# Computational notebook: a nanobody against a CsbD family protein

The target is a CsbD family protein from a Betaproteobacteria bacterium, possibly one domain of the full sequence. The binder is a nanobody, a single antibody domain that reaches its target mainly through three loops, CDR1, CDR2 and CDR3.

Target sequence: MDWTLIEKNWAEYQLNAKARWTRLSREDLEAIGGKRDRLIARVREVYSLDEPQAREQVDAWQGALRKISPFK

Starting nanobody: QVQLQESGGGLVQAGGSLRLSCAASGSIRGIPAMGWYRQAPGKQRELVAHSVLTGFTEYADSVKGRFTISRDNAKNTVYLQMNSLKPEDTAVYYCNAFVFRRFVTLAEYWGQGTQVTVSS

Nothing here is tested at the bench: the structures are computed, and so is every effect on binding. Whether any of these designs really binds is unknown. Residues are numbered sequentially along each chain.

## The site

The modelled site is a helical face of the target, running from Ala11 to Arg26 and joined by Tyr47 and the stretch from Ala64 to Phe71. It mixes greasy residues (Leu15, Ala19, Leu65, Ile68, Pro70) with many positive charges (Lys18, Arg20, Arg23, Arg26) and one acid, Glu12.

In the starting nanobody, CDR2 covers target residues Ala19 to Arg23. CDR3 lies along Tyr13, Leu15, Asn16 and Ile68, and its Glu108 forms a salt bridge with target Arg26. The starting nanobody is the first parent.

## V52G

This replacement in CDR2 is predicted to be deleterious, and the parent stays. In the parent, Val52 rests against target Arg20; Gly52 has no steady contact. Binder Leu47 also loses Arg23, and Val104 loses Leu65. The likely reason is that glycine has no side chain with which to cover the surface.

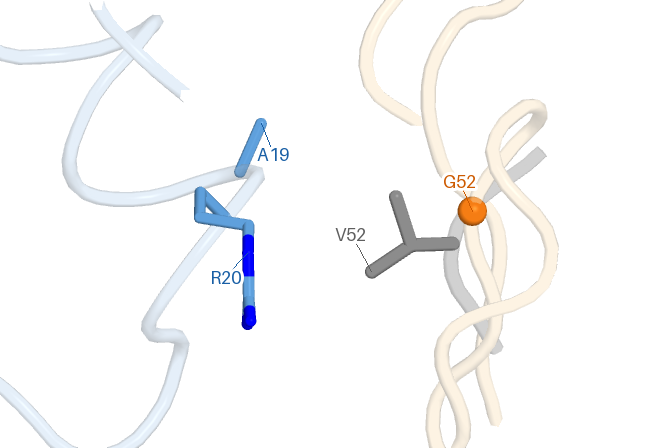
Close-up of V52G, with target residues Ala19 and Arg20 in blue, the old side chain in gray and the new one in orange. In every panel, a dashed line is a polar contact in that particular model; only those that persist from model to model count as bonds in the text.

## H50T and F100L

This mutant pairs a CDR2 replacement with one in CDR3. It scores far below the parent, which is kept. His50 hydrogen-bonds to the backbone of target Ala19 and lies against Thr22, while Phe100 only brushes Ile68. The mutant has no dependable modelled placement, so its contacts cannot be read. Both new side chains are smaller, which may leave the surface less well filled, but the pair does not show which replacement matters more.

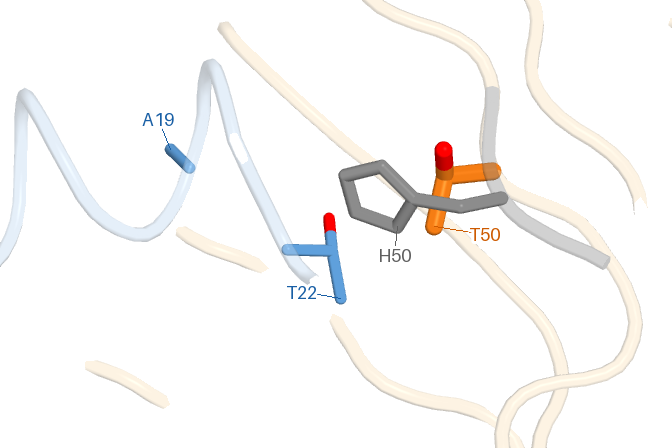
Close-up of H50T, with target residues Ala19 and Thr22.

## E108D

Glu108, late in CDR3, becomes the shorter acid. Predicted affinity falls sharply, and the parent remains. The salt bridge from Glu108 to target Arg26 disappears, and Asp108 lies against Leu15 instead. Elsewhere, Glu58 gains a hydrogen bond to Thr22 and Phe98 touches Leu15, but Tyr37 loses its hydrogen bond to Thr22 and Leu47 loses both Thr22 and Arg23. Asp108 keeps the charge, so the shorter side chain is probably what costs the salt bridge.

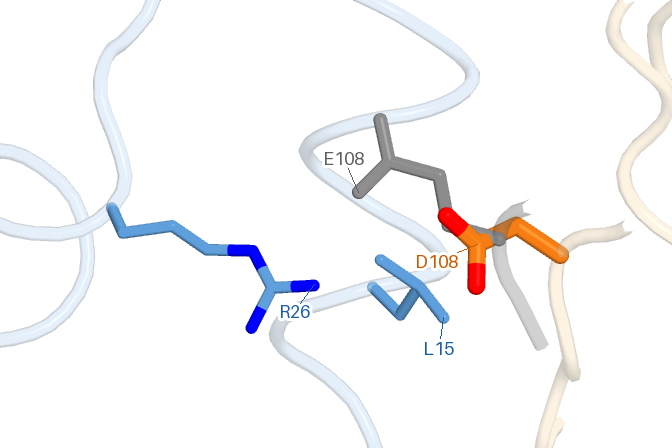
Close-up of E108D, with target residues Leu15 and Arg26.

## E108T

The same position now receives a small, uncharged residue. The mutant is expected to reduce affinity by a large margin, and the parent is unchanged. The model finds no reliable pose for it, so no new contact can be named. Threonine carries no negative charge to pair with target Arg26, which plausibly explains the drop.

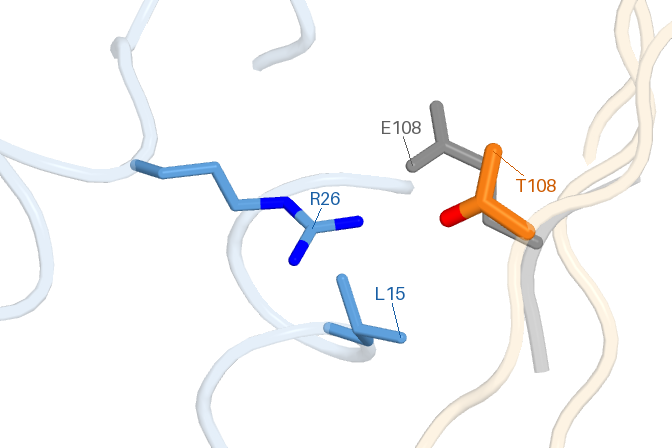
Close-up of E108T, with the mutant laid onto the earlier design's pose and target residues Leu15 and Arg26 drawn.

## T105R and L106V

Two neighboring CDR3 residues change together. The mutant is expected to enhance affinity and becomes the new parent. Thr105 only grazes target Glu12, whereas Arg105 forms a salt bridge with it. Leu106 lies against Leu15 and Asn16; the smaller Val106 keeps only Leu15. The new pairing of opposite charges is a reasonable explanation for the gain, though the two replacements are never separated.

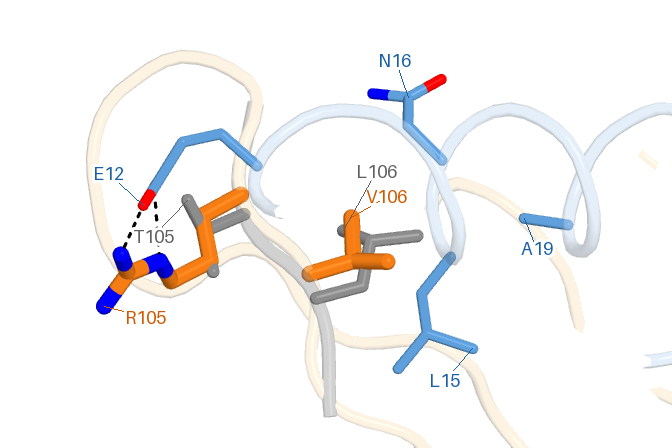
Close-up of L106V and T105R, with target residues Glu12, Leu15, Asn16 and Ala19.

## F103Y and E108Y

Two tyrosines enter CDR3 at once. This mutant scores below the parent, which stays in place. In the models compared here, residue 103 makes only a marginal contact with target Ile68, and residue 108 the same with Leu15, both before and after. The contacts therefore do not explain the loss. One possibility is that removing the acid at 108 matters near the positive Arg26.

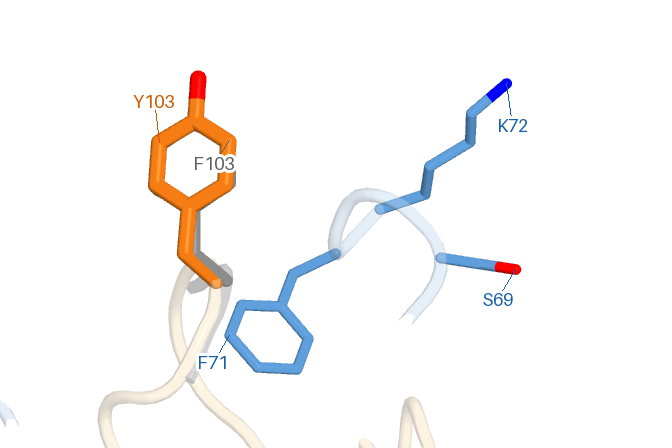
Close-up of F103Y, with target residues Ser69, Phe71 and Lys72.

## E58D

Glu58, at the end of CDR2, is shortened to aspartate. Predicted affinity rises, and this mutant becomes the parent. Glu58 lies against target Arg23 and Tyr47, with a salt bridge to the arginine and a hydrogen bond to the tyrosine. Asp58 keeps the contact and salt bridge with Arg23 but gives up Tyr47. The retained charge suits Arg23, yet the contacts do not show why the shorter acid does better.

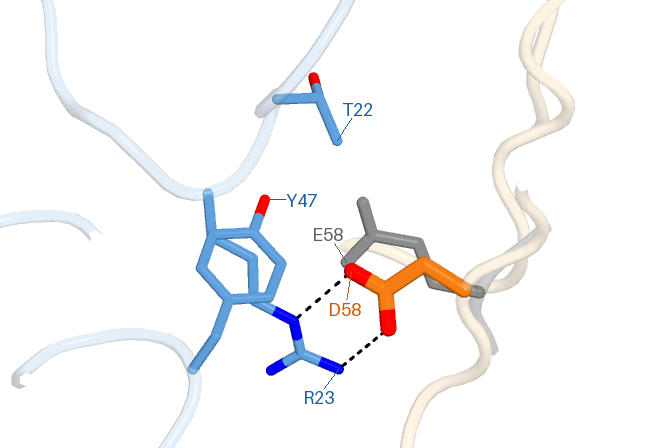
Close-up of E58D, with target residues Thr22, Arg23 and Tyr47.

## F56Y and D58P

Both replacements fall in CDR2. The mutant is predicted to be strongly deleterious, so the parent is retained. Phe56 lies against target Arg20 and Tyr47, and Asp58 holds its salt bridge with Arg23. No trustworthy pose emerges for the mutant. Proline cannot supply the negative charge that faces Arg23, a likely part of the loss; the share due to Tyr56 is unknown.

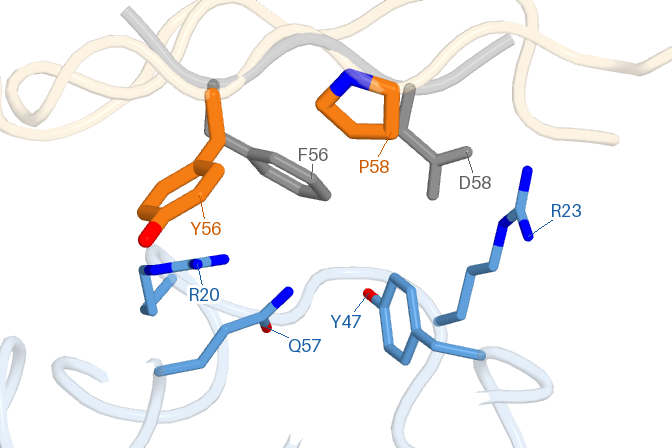
Close-up of F56Y and D58P, with target residues Arg20, Arg23, Tyr47 and Gln57.

## V52P

Position 52 is tried again, now with a rigid residue. Predicted affinity is lower, and the parent holds. Val52 rests against target Arg20; Pro52 makes only faint contact with Ala19 and Arg20. Arg105 gains packing against Glu12, but Ala33 loses Ala19, Phe56 loses Arg20 and Phe100 loses Ile68. Proline's rigidity may disturb the loop, which would fit the scattered losses.

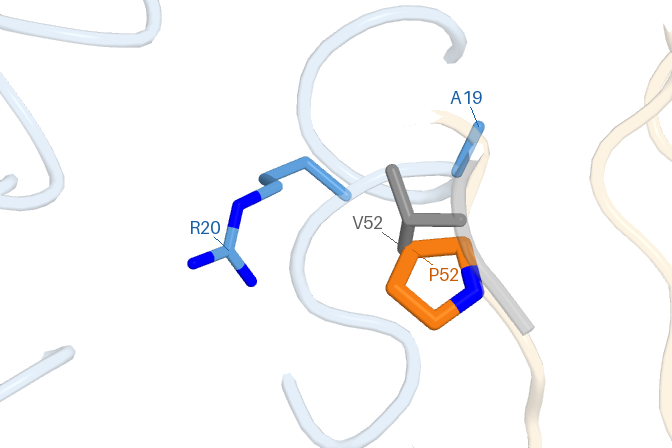
Close-up of V52P, with target residues Ala19 and Arg20.

## D58L

Here the acid at 58 gives way to a greasy side chain of similar size. The mutant scores far below the parent, which carries on. Leu58 still lies against target Arg23, but the salt bridge is gone, as is the hydrogen bond from the backbone of Tyr59 to Arg23. Contact without charge seems a poor exchange beside an arginine.

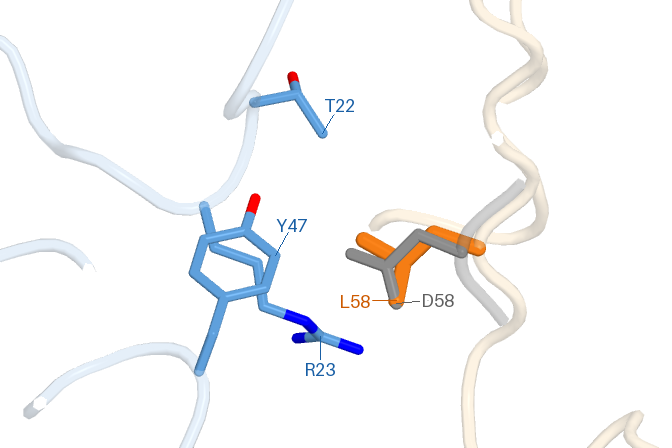
Close-up of D58L, with target residues Thr22, Arg23 and Tyr47.

## T57P

This CDR2 replacement is predicted to be neutral, and the parent is not replaced. Neither Thr57 nor Pro57 has a steady contact with the target. Around them, Thr54 gains a hydrogen bond to Arg20 and Phe98 touches Leu15, while Phe56 loses Arg20. A side chain that does not touch the target can plausibly change at little cost.

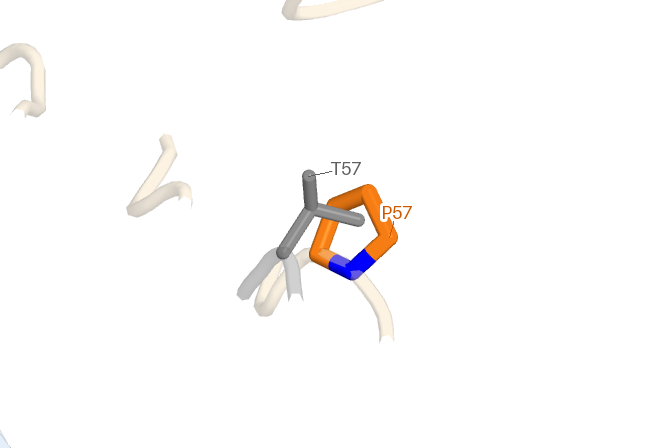
Close-up of T57P, where no target residue is close enough to be drawn.

## F98Y

Phe98, in CDR3, gains a hydroxyl group. Predicted affinity is about level with the parent, which stays. Phe98 lies against target Lys18 and Ala19; Tyr98 keeps both and adds Leu15. The aromatic ring is preserved, which probably accounts for the similar score, and the extra contact brings no clear benefit.

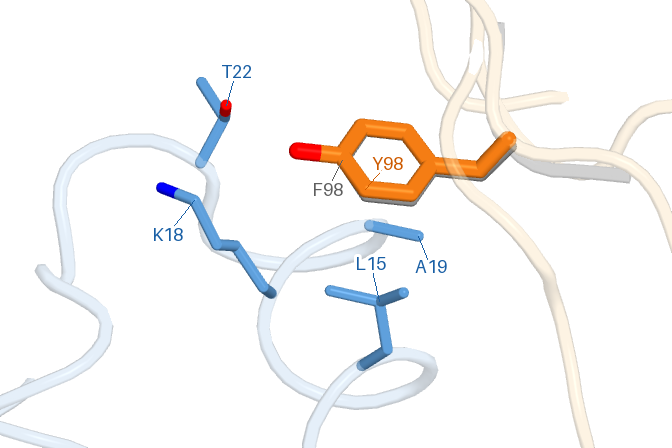
Close-up of F98Y, with target residues Leu15, Lys18, Ala19 and Thr22.

## H50N

His50 is now replaced alone, by a smaller polar residue. The mutant is expected to reduce affinity, and the parent is kept. Asn50 still lies against target Thr22 but loses the hydrogen bond that the histidine side chain makes to the backbone of Ala19. That lost bond is the simplest explanation.

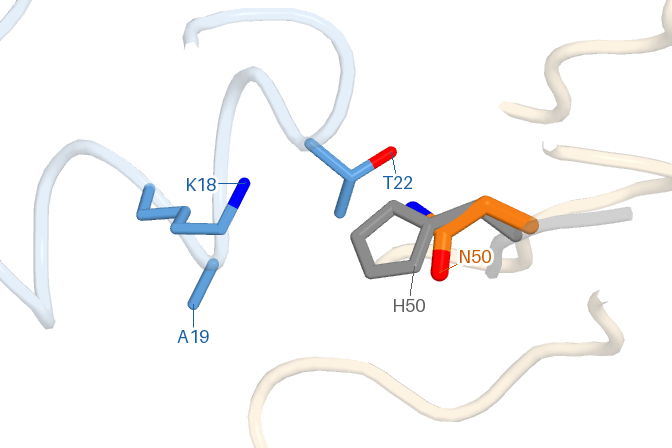
Close-up of H50N, with target residues Lys18, Ala19 and Thr22.

## F103Y

The tyrosine at 103 returns, this time by itself. It scores level with the parent, which remains. Phe103 lies against target Pro70, while Tyr103 only skims Ile68 and Ser69. Keeping an aromatic ring may be enough here. The result also suggests, without proving it, that E108Y causes most of the loss in the earlier double mutant.

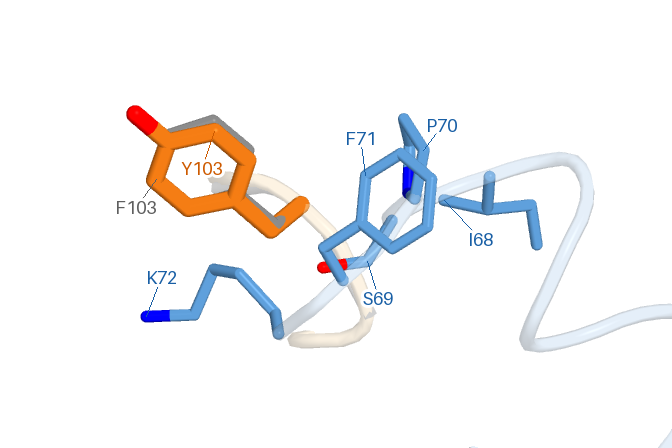
Close-up of F103Y, with target residues Ile68, Ser69, Pro70, Phe71 and Lys72.

## V52D and V104M

One replacement is in CDR2, the other in CDR3. Together they are predicted to be deleterious, and the parent stands. Asp52 forms a salt bridge with target Arg20, where Val52 only lies against it. Met104 keeps Tyr13, Leu65, Ser69 and the backbone hydrogen bond to Asn16, but loses Ile68. The new salt bridge evidently does not make up for what is lost, and the pair leaves the source of the loss open.

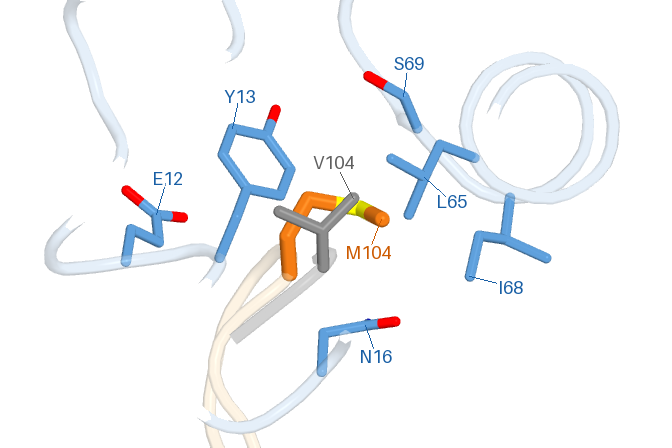
Close-up of V104M, with target residues Glu12, Tyr13, Asn16, Leu65, Ile68 and Ser69.

## F98G

Position 98 now loses its side chain altogether. Predicted affinity drops by a large margin, and the parent is unchanged. Phe98 covers target Lys18 and Ala19; the glycine mutant has no pose firm enough to interpret. With F98Y neutral, the aromatic ring looks like the feature that counts.

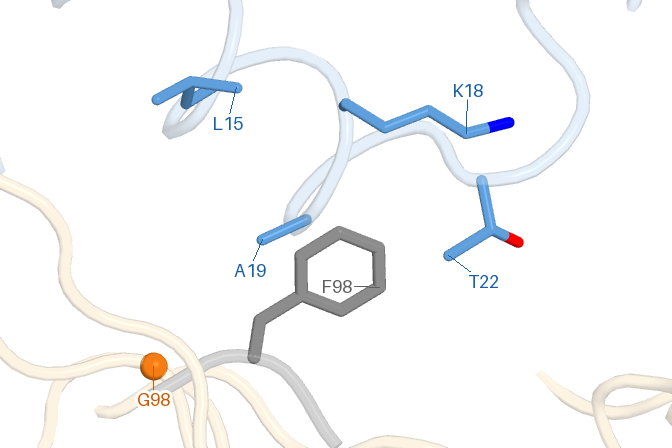
Close-up of F98G, with target residues Leu15, Lys18, Ala19 and Thr22.

## P32L

Pro32, in CDR1, has no steady contact with the target. Its replacement by leucine is predicted to be beneficial, and the mutant becomes the parent. Leu32 lies against target Asn16 and Ala19. Arg29 also reaches Pro70 and Phe71, and Thr54 reaches Ile68, while Val52 lets go of Arg20. A greasy side chain beside Ala19 is a plausible source of the gain.

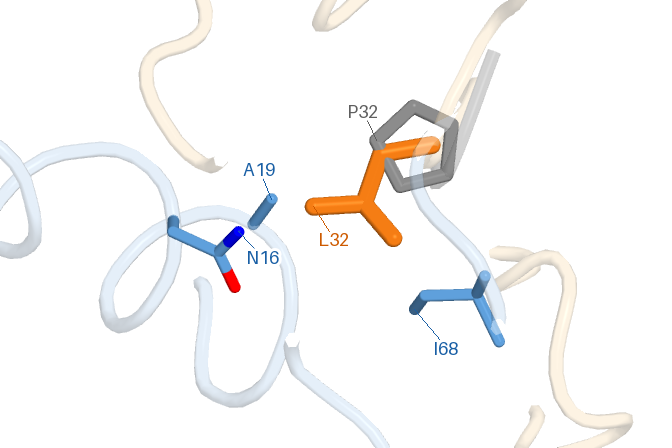
Close-up of P32L, with target residues Asn16, Ala19 and Ile68.

## The final design

The last parent is the best design overall, carrying P32L, E58D, T105R and L106V. It scores far above the starting nanobody, and its modelled interface is confident.

Final nanobody: QVQLQESGGGLVQAGGSLRLSCAASGSIRGILAMGWYRQAPGKQRELVAHSVLTGFTDYADSVKGRFTISRDNAKNTVYLQMNSLKPEDTAVYYCNAFVFRRFVRVAEYWGQGTQVTVSS

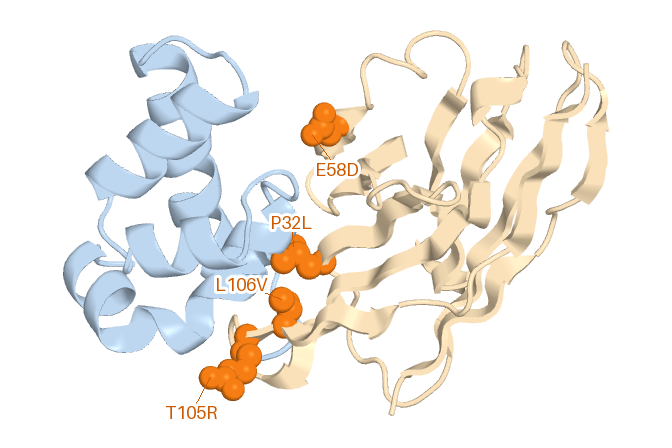
The whole final complex, with the target in pale blue, the binder in pale orange and the side chains that differ from the start shown as orange spheres.

## What this target wants from a binder

The predictions favor acids placed against the target's arginines. Position 108 favors glutamate, facing Arg26; aspartate and threonine both score far lower. Position 58 favors aspartate over glutamate, facing Arg23, and leucine there is strongly disfavored. The right length of acid thus differs between the two sites. Arginine at 105 suits Glu12, though its benefit is seen only together with Val106.

Between the charges, the predictions favor greasy and aromatic cover. Position 98 needs an aromatic ring over Lys18 and Ala19, and either phenylalanine or tyrosine serves. Position 103 accepts the same two. Leucine at 32 adds cover on Asn16 and Ala19. Histidine at 50 is preferred, probably for its hydrogen bond to the backbone of Ala19.

Valine remains the best residue tried at 52, but its contact with Arg20 cannot be the whole reason, because the final design lacks that contact. Position 57 looks tolerant. What to avoid is glycine at 52 or 98, proline at 52, and the loss of the acid at 58 or 108. The roles of Phe56, Phe100 and Val104 stay uncertain, since each changes only alongside another residue.